# Designing a minibinder for a Mesorhizobium TOBE domain-containing protein

The target is a TOBE domain-containing protein from unclassified Mesorhizobium: PAMNMLRGEIAIDGGSPSFRGSGGISLPLAAVPSTGSGEQVVLGIRPEHLQLSQDEGIPVTVVVVEPTGSEVQLIGRTAGGDEIVANFRERHSFTPGETVRLTAEPGLIHLFHGETGQRFELRARQ

The starting binder is: SPEDDVETFNKMLKLVVEMGMAAESFMDMIIEFFDEDSLLAKVAKEAKEKGMGKIEFLKLMRKELKKSKEDNSEYIKGINKTIKILEANQ

Folding the sequences together gives this model.
């Protein structure tokens, strides 16, 4: 399956790292080195690892909803113009044009360095 | 799907050009996204082990895609365009 890829930068706020992307995107991350603050990165997240959230995560405007057996695929667009695909194991009722919020466990998020070639290690909370 | 895979690869190529992404990051994205036994992932792993630069890697990928019996013309189009851009910027 395709991986969602978003451009952005690392922000560290009070010791808590986050990914900041265009269109107001903010996602919590696993621990990263403090030298990573402000660094340009590509965030990767698989559609099956995105979760609906009430108050946090990526705001996504629903474009298409496609049932796939007992699952549902949501195709949406961020305010920054990026396409986001999410796959949910249960049927969810979505209306095209509504905004939902999508988040992911920090340990399931992939980060790729823009310039140095180093891949950040992402770790689940210990 | 094969169409989704080509689209994803083309998005990766665009990121490489636009961000000046390092070769190893590009190879790591391919290894992470595509199936372990896919041609794309196998070539990316070889290139990473050998410490290849971006242009050398893309030329290797193009070579391997041309050997395949599958129609990889869309991959090759994207690779050719990207190599031209990268060579022009040297």
């Amino acid at each position: 399956p395709a991986m969602n890829m978003l451009r952005g930068e690392i922000a560290i706020d009070g010791g808590s790292p986050s990914f900041r992307g265009s269109g107001g995107i903010s996602l919590p991350l696993a621990a990263v080195p403090s030298t990573g603050s402000g660094e340009q990165v590509v965030l990767g997240i698989r559609p099956e690892h995105l979760q609906l959230s009430q108050d946090e995560g990526i705001p996504v405007t629903v474009v298409v909803v496609e049932p796939t057996g007992s699952e549902v695929q949501l195709i949406g667009r961020t305010a920054g113009g990026d396409e986001i695909v999410a796959n949910f194991r249960e049927r969810h009722s979505f209306t095209p044009g509504e905004t939902v919020r999508l988040t992911a466990e920090p340990g399931l998020i992939h980060l790729f360095h823009g310039e140095t070639g180093q891949r950040f290690e992402l770790r689940a909370r210990q | 799907s094969p169409e989704d895979d080509v689209e994803t690869f083309n998005k990766m190529l665009k990121l490489v050009v636009e961000m000046g992404m390092a070769a190893e990051s590009f190879m790591d994205m391919i290894i992470e996204f595509f199936d372990e036994d896919s041609l794309l992932a196998k070539v990316a792993k070889e290139a990473k082990e050998k410490g290849m630069g971006k242009i050398e890697f893309l030329k290797l990928m193009r070579k391997e895609l041309k050997k395949s019996k599958e129609d990889n013309s869309e991959y090759i189009k994207g690779i050719n365009k990207t190599i031209k851009i990268l060579e022009a910027n040297q």

Every structure and outcome here comes from computational prediction, not from laboratory measurement.

## E18→Q + S25→N + F33→N

What happens when the binder takes on three amides, E18→Q + S25→N + F33→N?

The result is a large predicted loss. In the starting binder, E18 forms a salt bridge with target R7, S25 hydrogen-bonds to the backbone of target H113, and F33 rests against target P1, A2 and M3. Removing a charge and an aromatic ring could both hurt, but the candidate cannot be placed reliably on the target. The starting design remains the current lead.

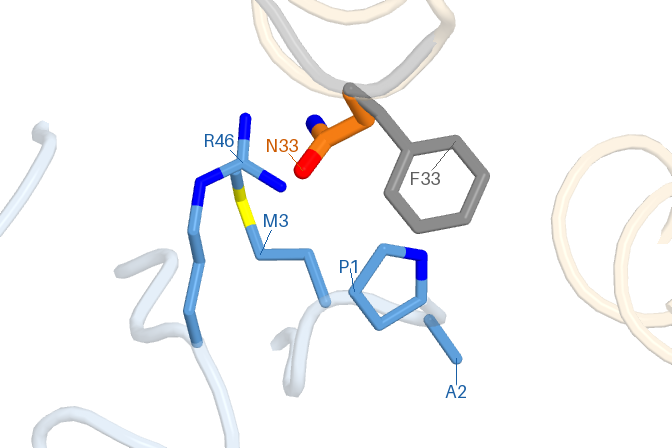
F33→N is overlaid on the earlier pose near target P1, A2 and M3, with the old side chain gray, the new one orange and target residues blue. In every panel, a dashed line is a polar contact in that particular model; the discussion ignores those that don't recur across predictions.

## M21→I + D28→E + E32→K

How does M21→I + D28→E + E32→K fare?

The predicted effect is neutral, so the changes are dropped. Binder I21 still meets target V42 but loses a backbone hydrogen bond to target G114. Binder E28 and K32 stay against target F112, although K32 lets go of target H110. New contacts, including a backbone bond from binder G20 to target E115, may compensate.

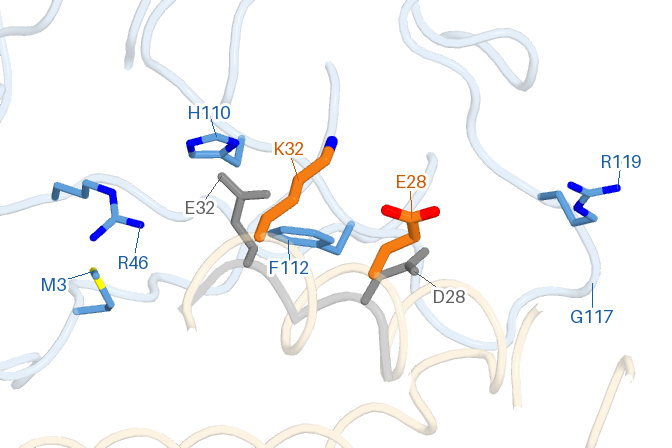
E32→K and D28→E appear with target R46, H110 and F112.

## T82→A

What does T82→A do in the binder's fifth helix?

It brings a predicted gain and becomes the current lead. Neither side chain touches the target consistently. Elsewhere, binder T8 gains a hydrogen bond to the backbone of target P1, and binder M19 loses contact with target V41. Alanine favors helices more than threonine does and may steady the fold, but the contacts offer no clear explanation.

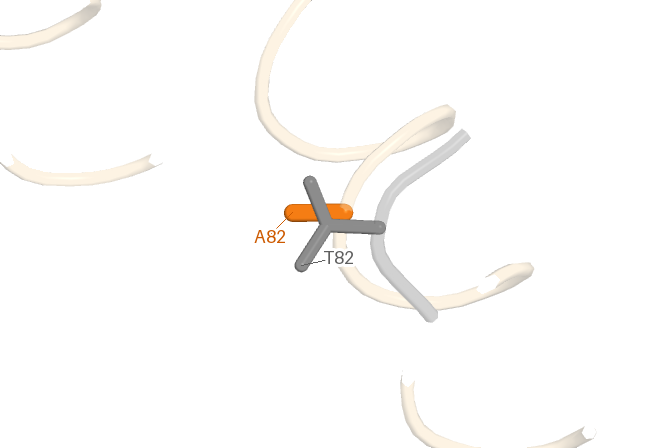
T82→A is shown with no target residue close enough to draw.

## M19→F + S25→E + D28→E

What follows from M19→F + S25→E + D28→E?

A large predicted loss rules it out. In the current lead, M19 lies against target R7 and V42, while the small S25 bonds to the backbone of target H113. A rigid ring or a long acid may fit these places poorly, though no dependable pose emerges to show it.

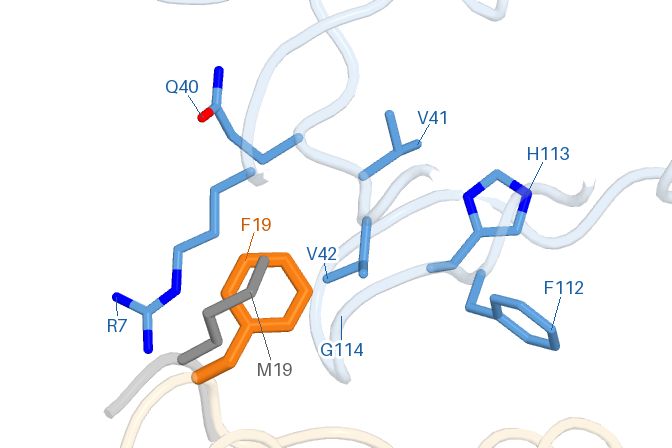
M19→F is drawn among target R7, V42 and G114.

## D4→E + A22→T + D28→E

How does D4→E + A22→T + D28→E compare?

The prediction is essentially unchanged, and the current lead stays. Binder E4 and T22 add hydrogen bonds to the backbones of target A2 and H113, respectively, while binder E28 only grazes target F112. These shifts may offset one another.

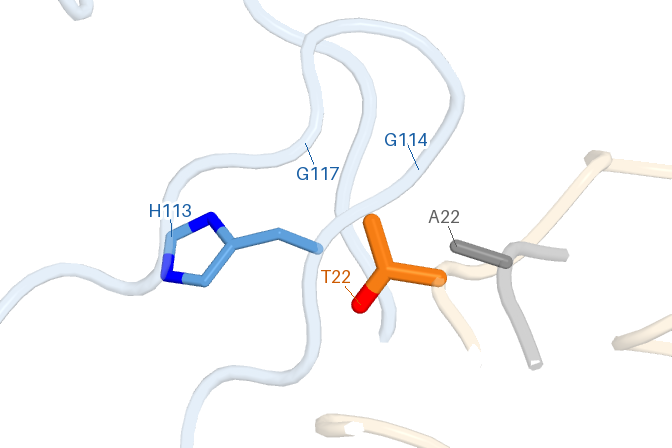
A22→T appears beside target H113, G114 and G117.

## M19→F + S25→E + E36→D

What about M19→F + S25→E + E36→D?

The predicted effect is strongly negative, and the candidate, which has no reliable pose, is discarded. Binder E36 sits in a loop without lasting target contact. Suspicion therefore falls on the recurring pair, M19→F and S25→E, whose effects cannot be separated here.

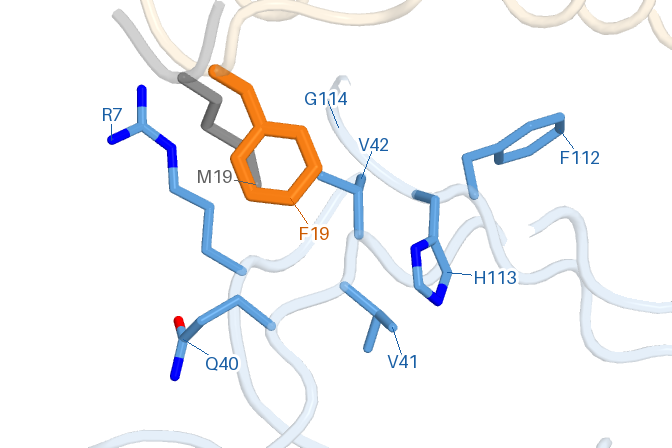
M19→F is shown with target R7, Q40, V41 and V42.

## D5→L + M19→N + G20→R

Where does D5→L + M19→N + G20→R take the design?

It produces a large predicted loss and is set aside. Binder D5 and G20 only brush the target, whereas M19 covers target R7 and V42. Asparagine offers less nonpolar surface, and arginine may strain a loop suited to glycine. With the new pose uncertain, both ideas remain inferences.

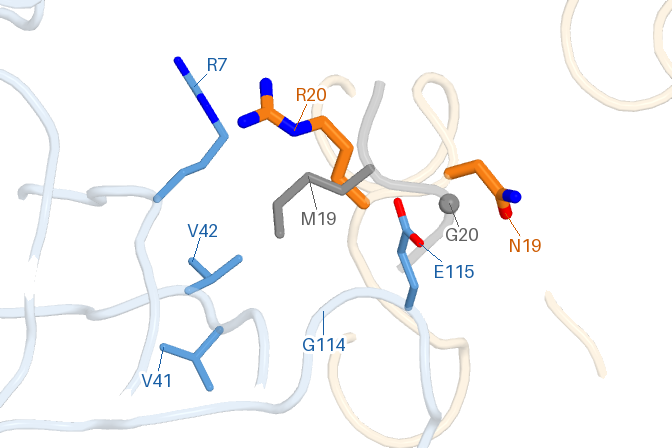
M19→N and G20→R are drawn near target R7, V42 and E115.

## A22→H + M29→D + F33→M

What comes of A22→H + M29→D + F33→M?

The predicted loss is large, so the current lead stands. Binder M29 and F33 both press against target F112, and F33 also reaches target M3, R46 and H110. Burying aspartate's charge in this patch is plausibly costly, but there is no trustworthy new pose, and the other changes may contribute.

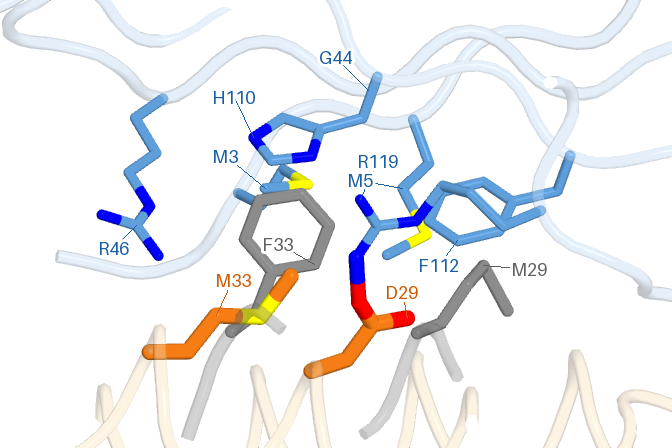
F33→M and M29→D appear with target M3, M5, H110 and F112.

## P2→L + A22→P + F34→L

How does the binder respond to P2→L + A22→P + F34→L?

The predicted effect is positive, making this the current lead. Where binder A22 only skims target G114, P22 nestles against target H113, E115 and T116. Its ring may both add surface and stiffen the binder's loop. Binder L2 and L34 make no lasting contact, while T8 and K11 gain hydrogen bonds to the backbone of target M3. Proline is a plausible contributor, though it is not tested alone.

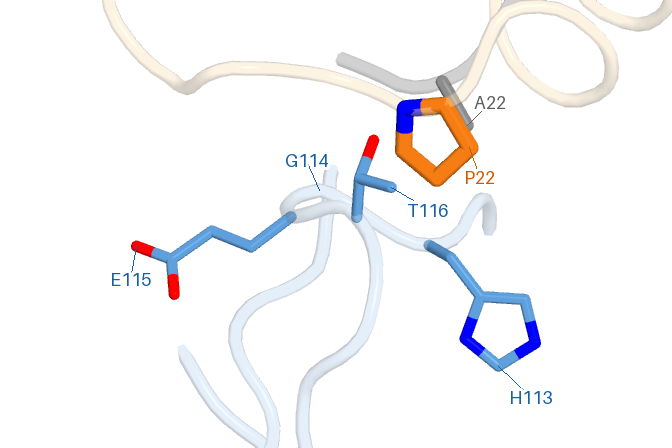
A22→P is shown beside target H113, G114, E115 and T116.

## D28→N

What is the effect of D28→N alone?

It gives a predicted loss and is not kept. Binder N28 still touches target F112, but binder T8 loses its hold on target M3, and P22 parts from target H113. The acid's charge may matter in this second-helix position, although its own contacts do not reveal why.

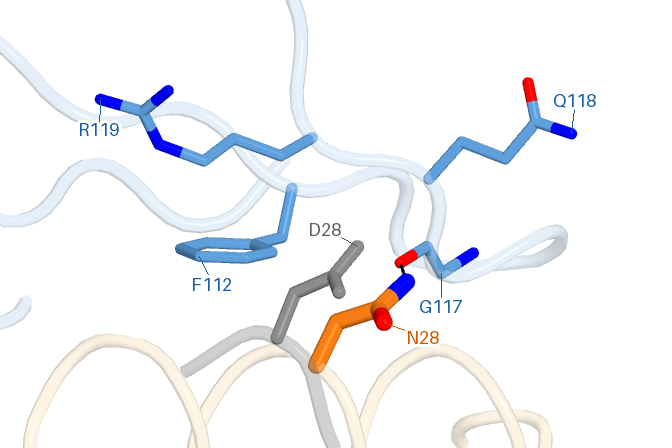
D28→N is drawn with target F112, Q118 and R119.

## T8→N + A41→V + E49→A

What does T8→N + A41→V + E49→A yield?

A predicted gain carries all three changes into the current lead. In the binder's first helix, N8 keeps the hydrogen bond to the backbone of target M3 and extends its packing to target M5. The amide's longer reach may suit this spot. Binder positions 41 and 49 have no stable target contact, but could act through the third helix.

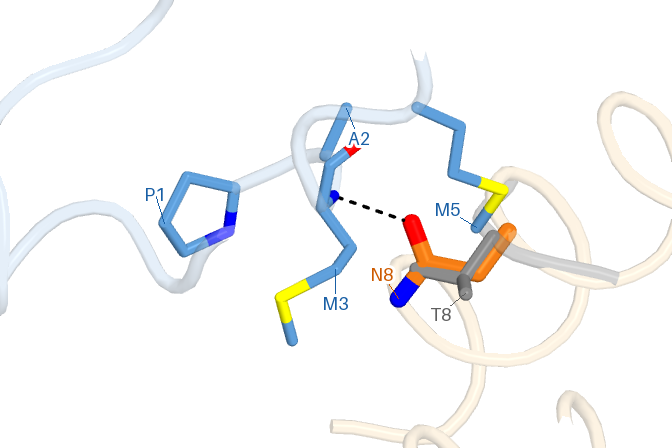
T8→N appears near target P1, A2, M3 and M5.

## D4→E + M19→L + P22→S

How does D4→E + M19→L + P22→S turn out?

Its predicted effect is strongly negative, and it is dropped. Binder E4 still meets target P1, but L19 trades target V42 and G114 for F120. Binder S22 makes a backbone bond to target H113 in place of proline's broad packing. Poorer coverage of the target's V42 and neighboring loop may explain the loss.

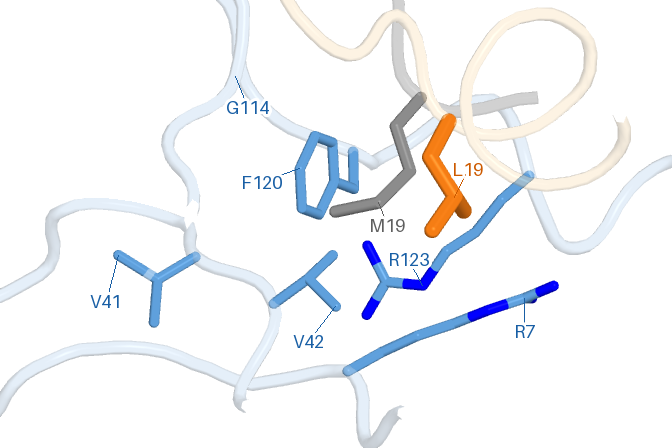
M19→L is shown among target R7, V42, G114 and F120.

## L2→E + N10→R + D28→N

What happens with L2→E + N10→R + D28→N?

A predicted loss leaves the current lead in place. Binder positions 2 and 10 make no lasting target contact, and N28 stays on target F112, but binder K11 loses its bond to the backbone of target M3. D28→N is the likeliest cause, given its result alone.

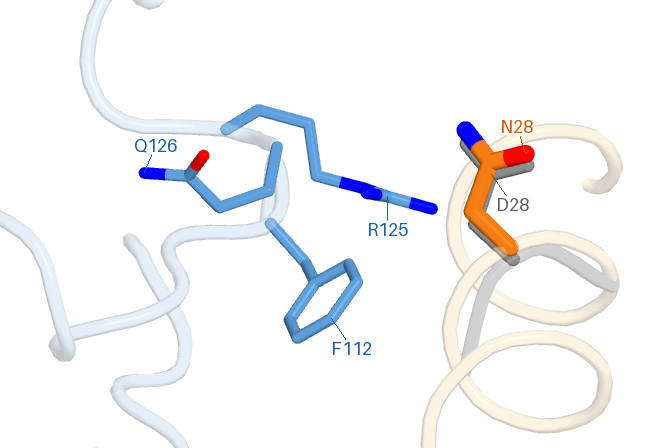
D28→N appears with target F112, R125 and Q126.

## E18→D + M19→F + P22→T

How does E18→D + M19→F + P22→T perform?

It is discarded with a large predicted loss. Binder D18 preserves the salt bridge to target R7, and F19 reaches target Q40 and V41 while leaving G114. Binder T22 scarcely meets the target loop that proline covers. A looser fit there may outweigh the ring's added contacts.

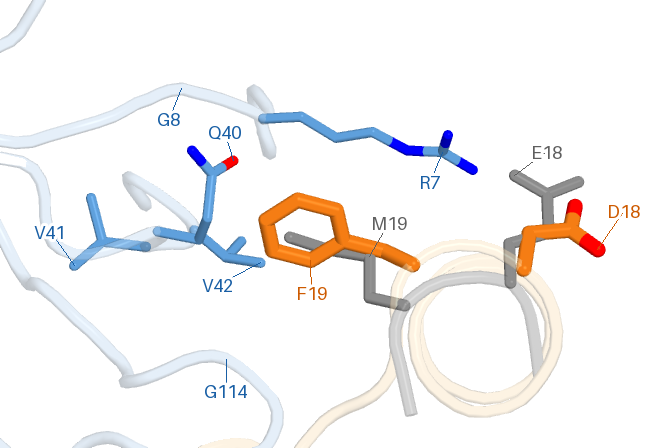
M19→F and E18→D are drawn near target R7, Q40, V41 and V42.

## D4→P + L15→F + M19→L

What results from D4→P + L15→F + M19→L?

The predicted effect is sharply negative, so none is retained. Binder P4 loses target P1, and F15 keeps leucine's partners, target M5, R7 and V42. Binder L19 leaves target V42 and only grazes R7, suggesting that branched leucine lacks methionine's reach, though the other changes may share the blame.

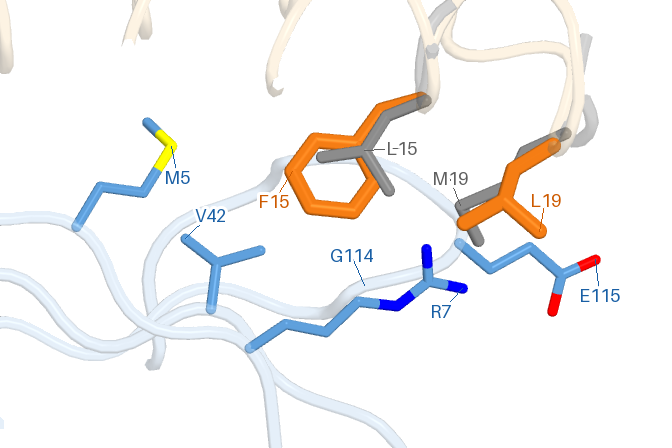
M19→L and L15→F appear near target M5, R7 and V42, with the old binder overlaid on the new pose.

## M12→Y + M29→W + E32→N

Where does M12→Y + M29→W + E32→N leave things?

The candidate shows a large predicted loss, and the current lead holds. Binder M12 and M29 both lean on target M5, where bulky rings may crowd each other. Binder E32 pairs with target R46 through a charge that asparagine lacks. No credible pose is available to distinguish these explanations.

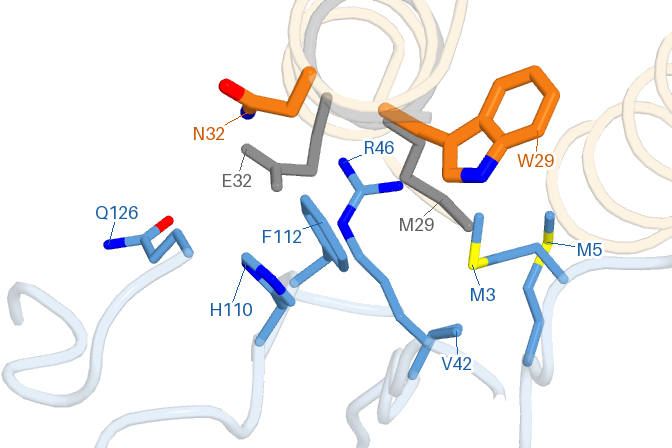
E32→N and M29→W are overlaid on the earlier pose beside target M5, R46, H110 and F112.

## N10→R

What does N10→R do by itself?

There is no appreciable predicted change, and it is not adopted. Neither side chain engages the target steadily, although binder P22 loses contact with target G114. This supports the inference that N10→R does not drive the earlier loss involving D28→N.

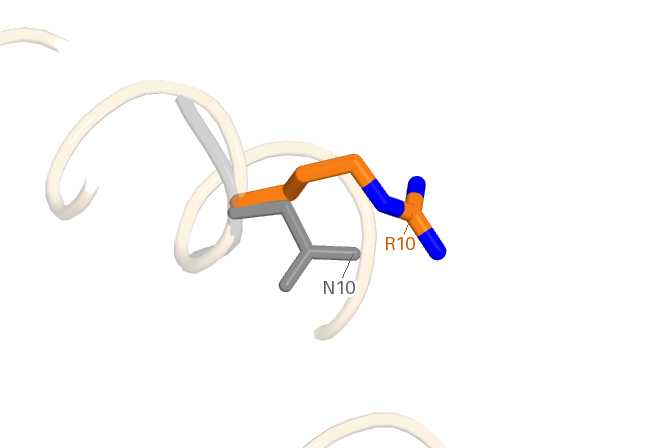
N10→R is shown with no target residue within drawing range.

## What does this target want from a binder?

The best design carries P2→L + T8→N + A22→P + F34→L + A41→V + E49→A + T82→A, with a large predicted gain over the start and a confidently modelled interface.

Its sequence is: SLEDDVENFNKMLKLVVEMGMPAESFMDMIIEFLDEDSLLVKVAKEAKAKGMGKIEFLKLMRKELKKSKEDNSEYIKGINKAIKILEANQ

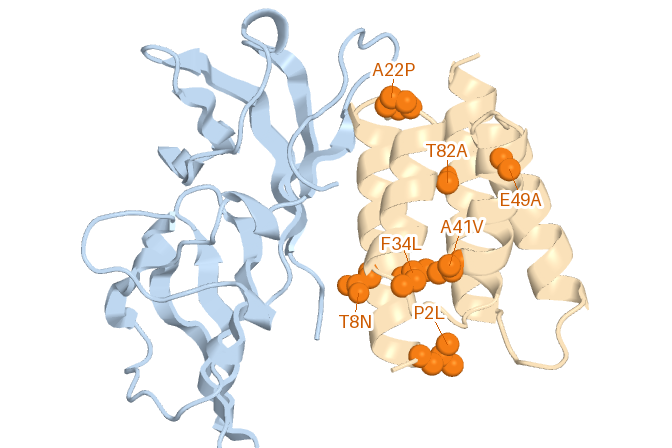
The final complex shows the target in pale blue and the binder in pale orange, with changed side chains as orange spheres.

The predictions favor a nonpolar face built from the binder's first two helices and their connecting loop. Binder M12, L15, M19 and M21 together cover target M5, R7 and V42, while M29 and F33 span target M5 and F112. Flexible methionine appears preferred at binder position 19, and proline at 22 against the target's H113–T116 loop.

Around that face, they favor well-placed polar groups: binder acids E18 and E32 opposite target R7 and R46, donors N8 and K11 at the backbone of target M3, and a small S25 at the backbone of target H113.

They disfavor D28→N, the only change with a predicted loss in isolation. Every candidate replacing binder M19, S25, M29 or F33 shows a large predicted loss, though always alongside other changes. On that evidence, the predictions argue against rings or shorter side chains at 19, larger ones at 25, charge or bulk at 29, and removing the ring at 33.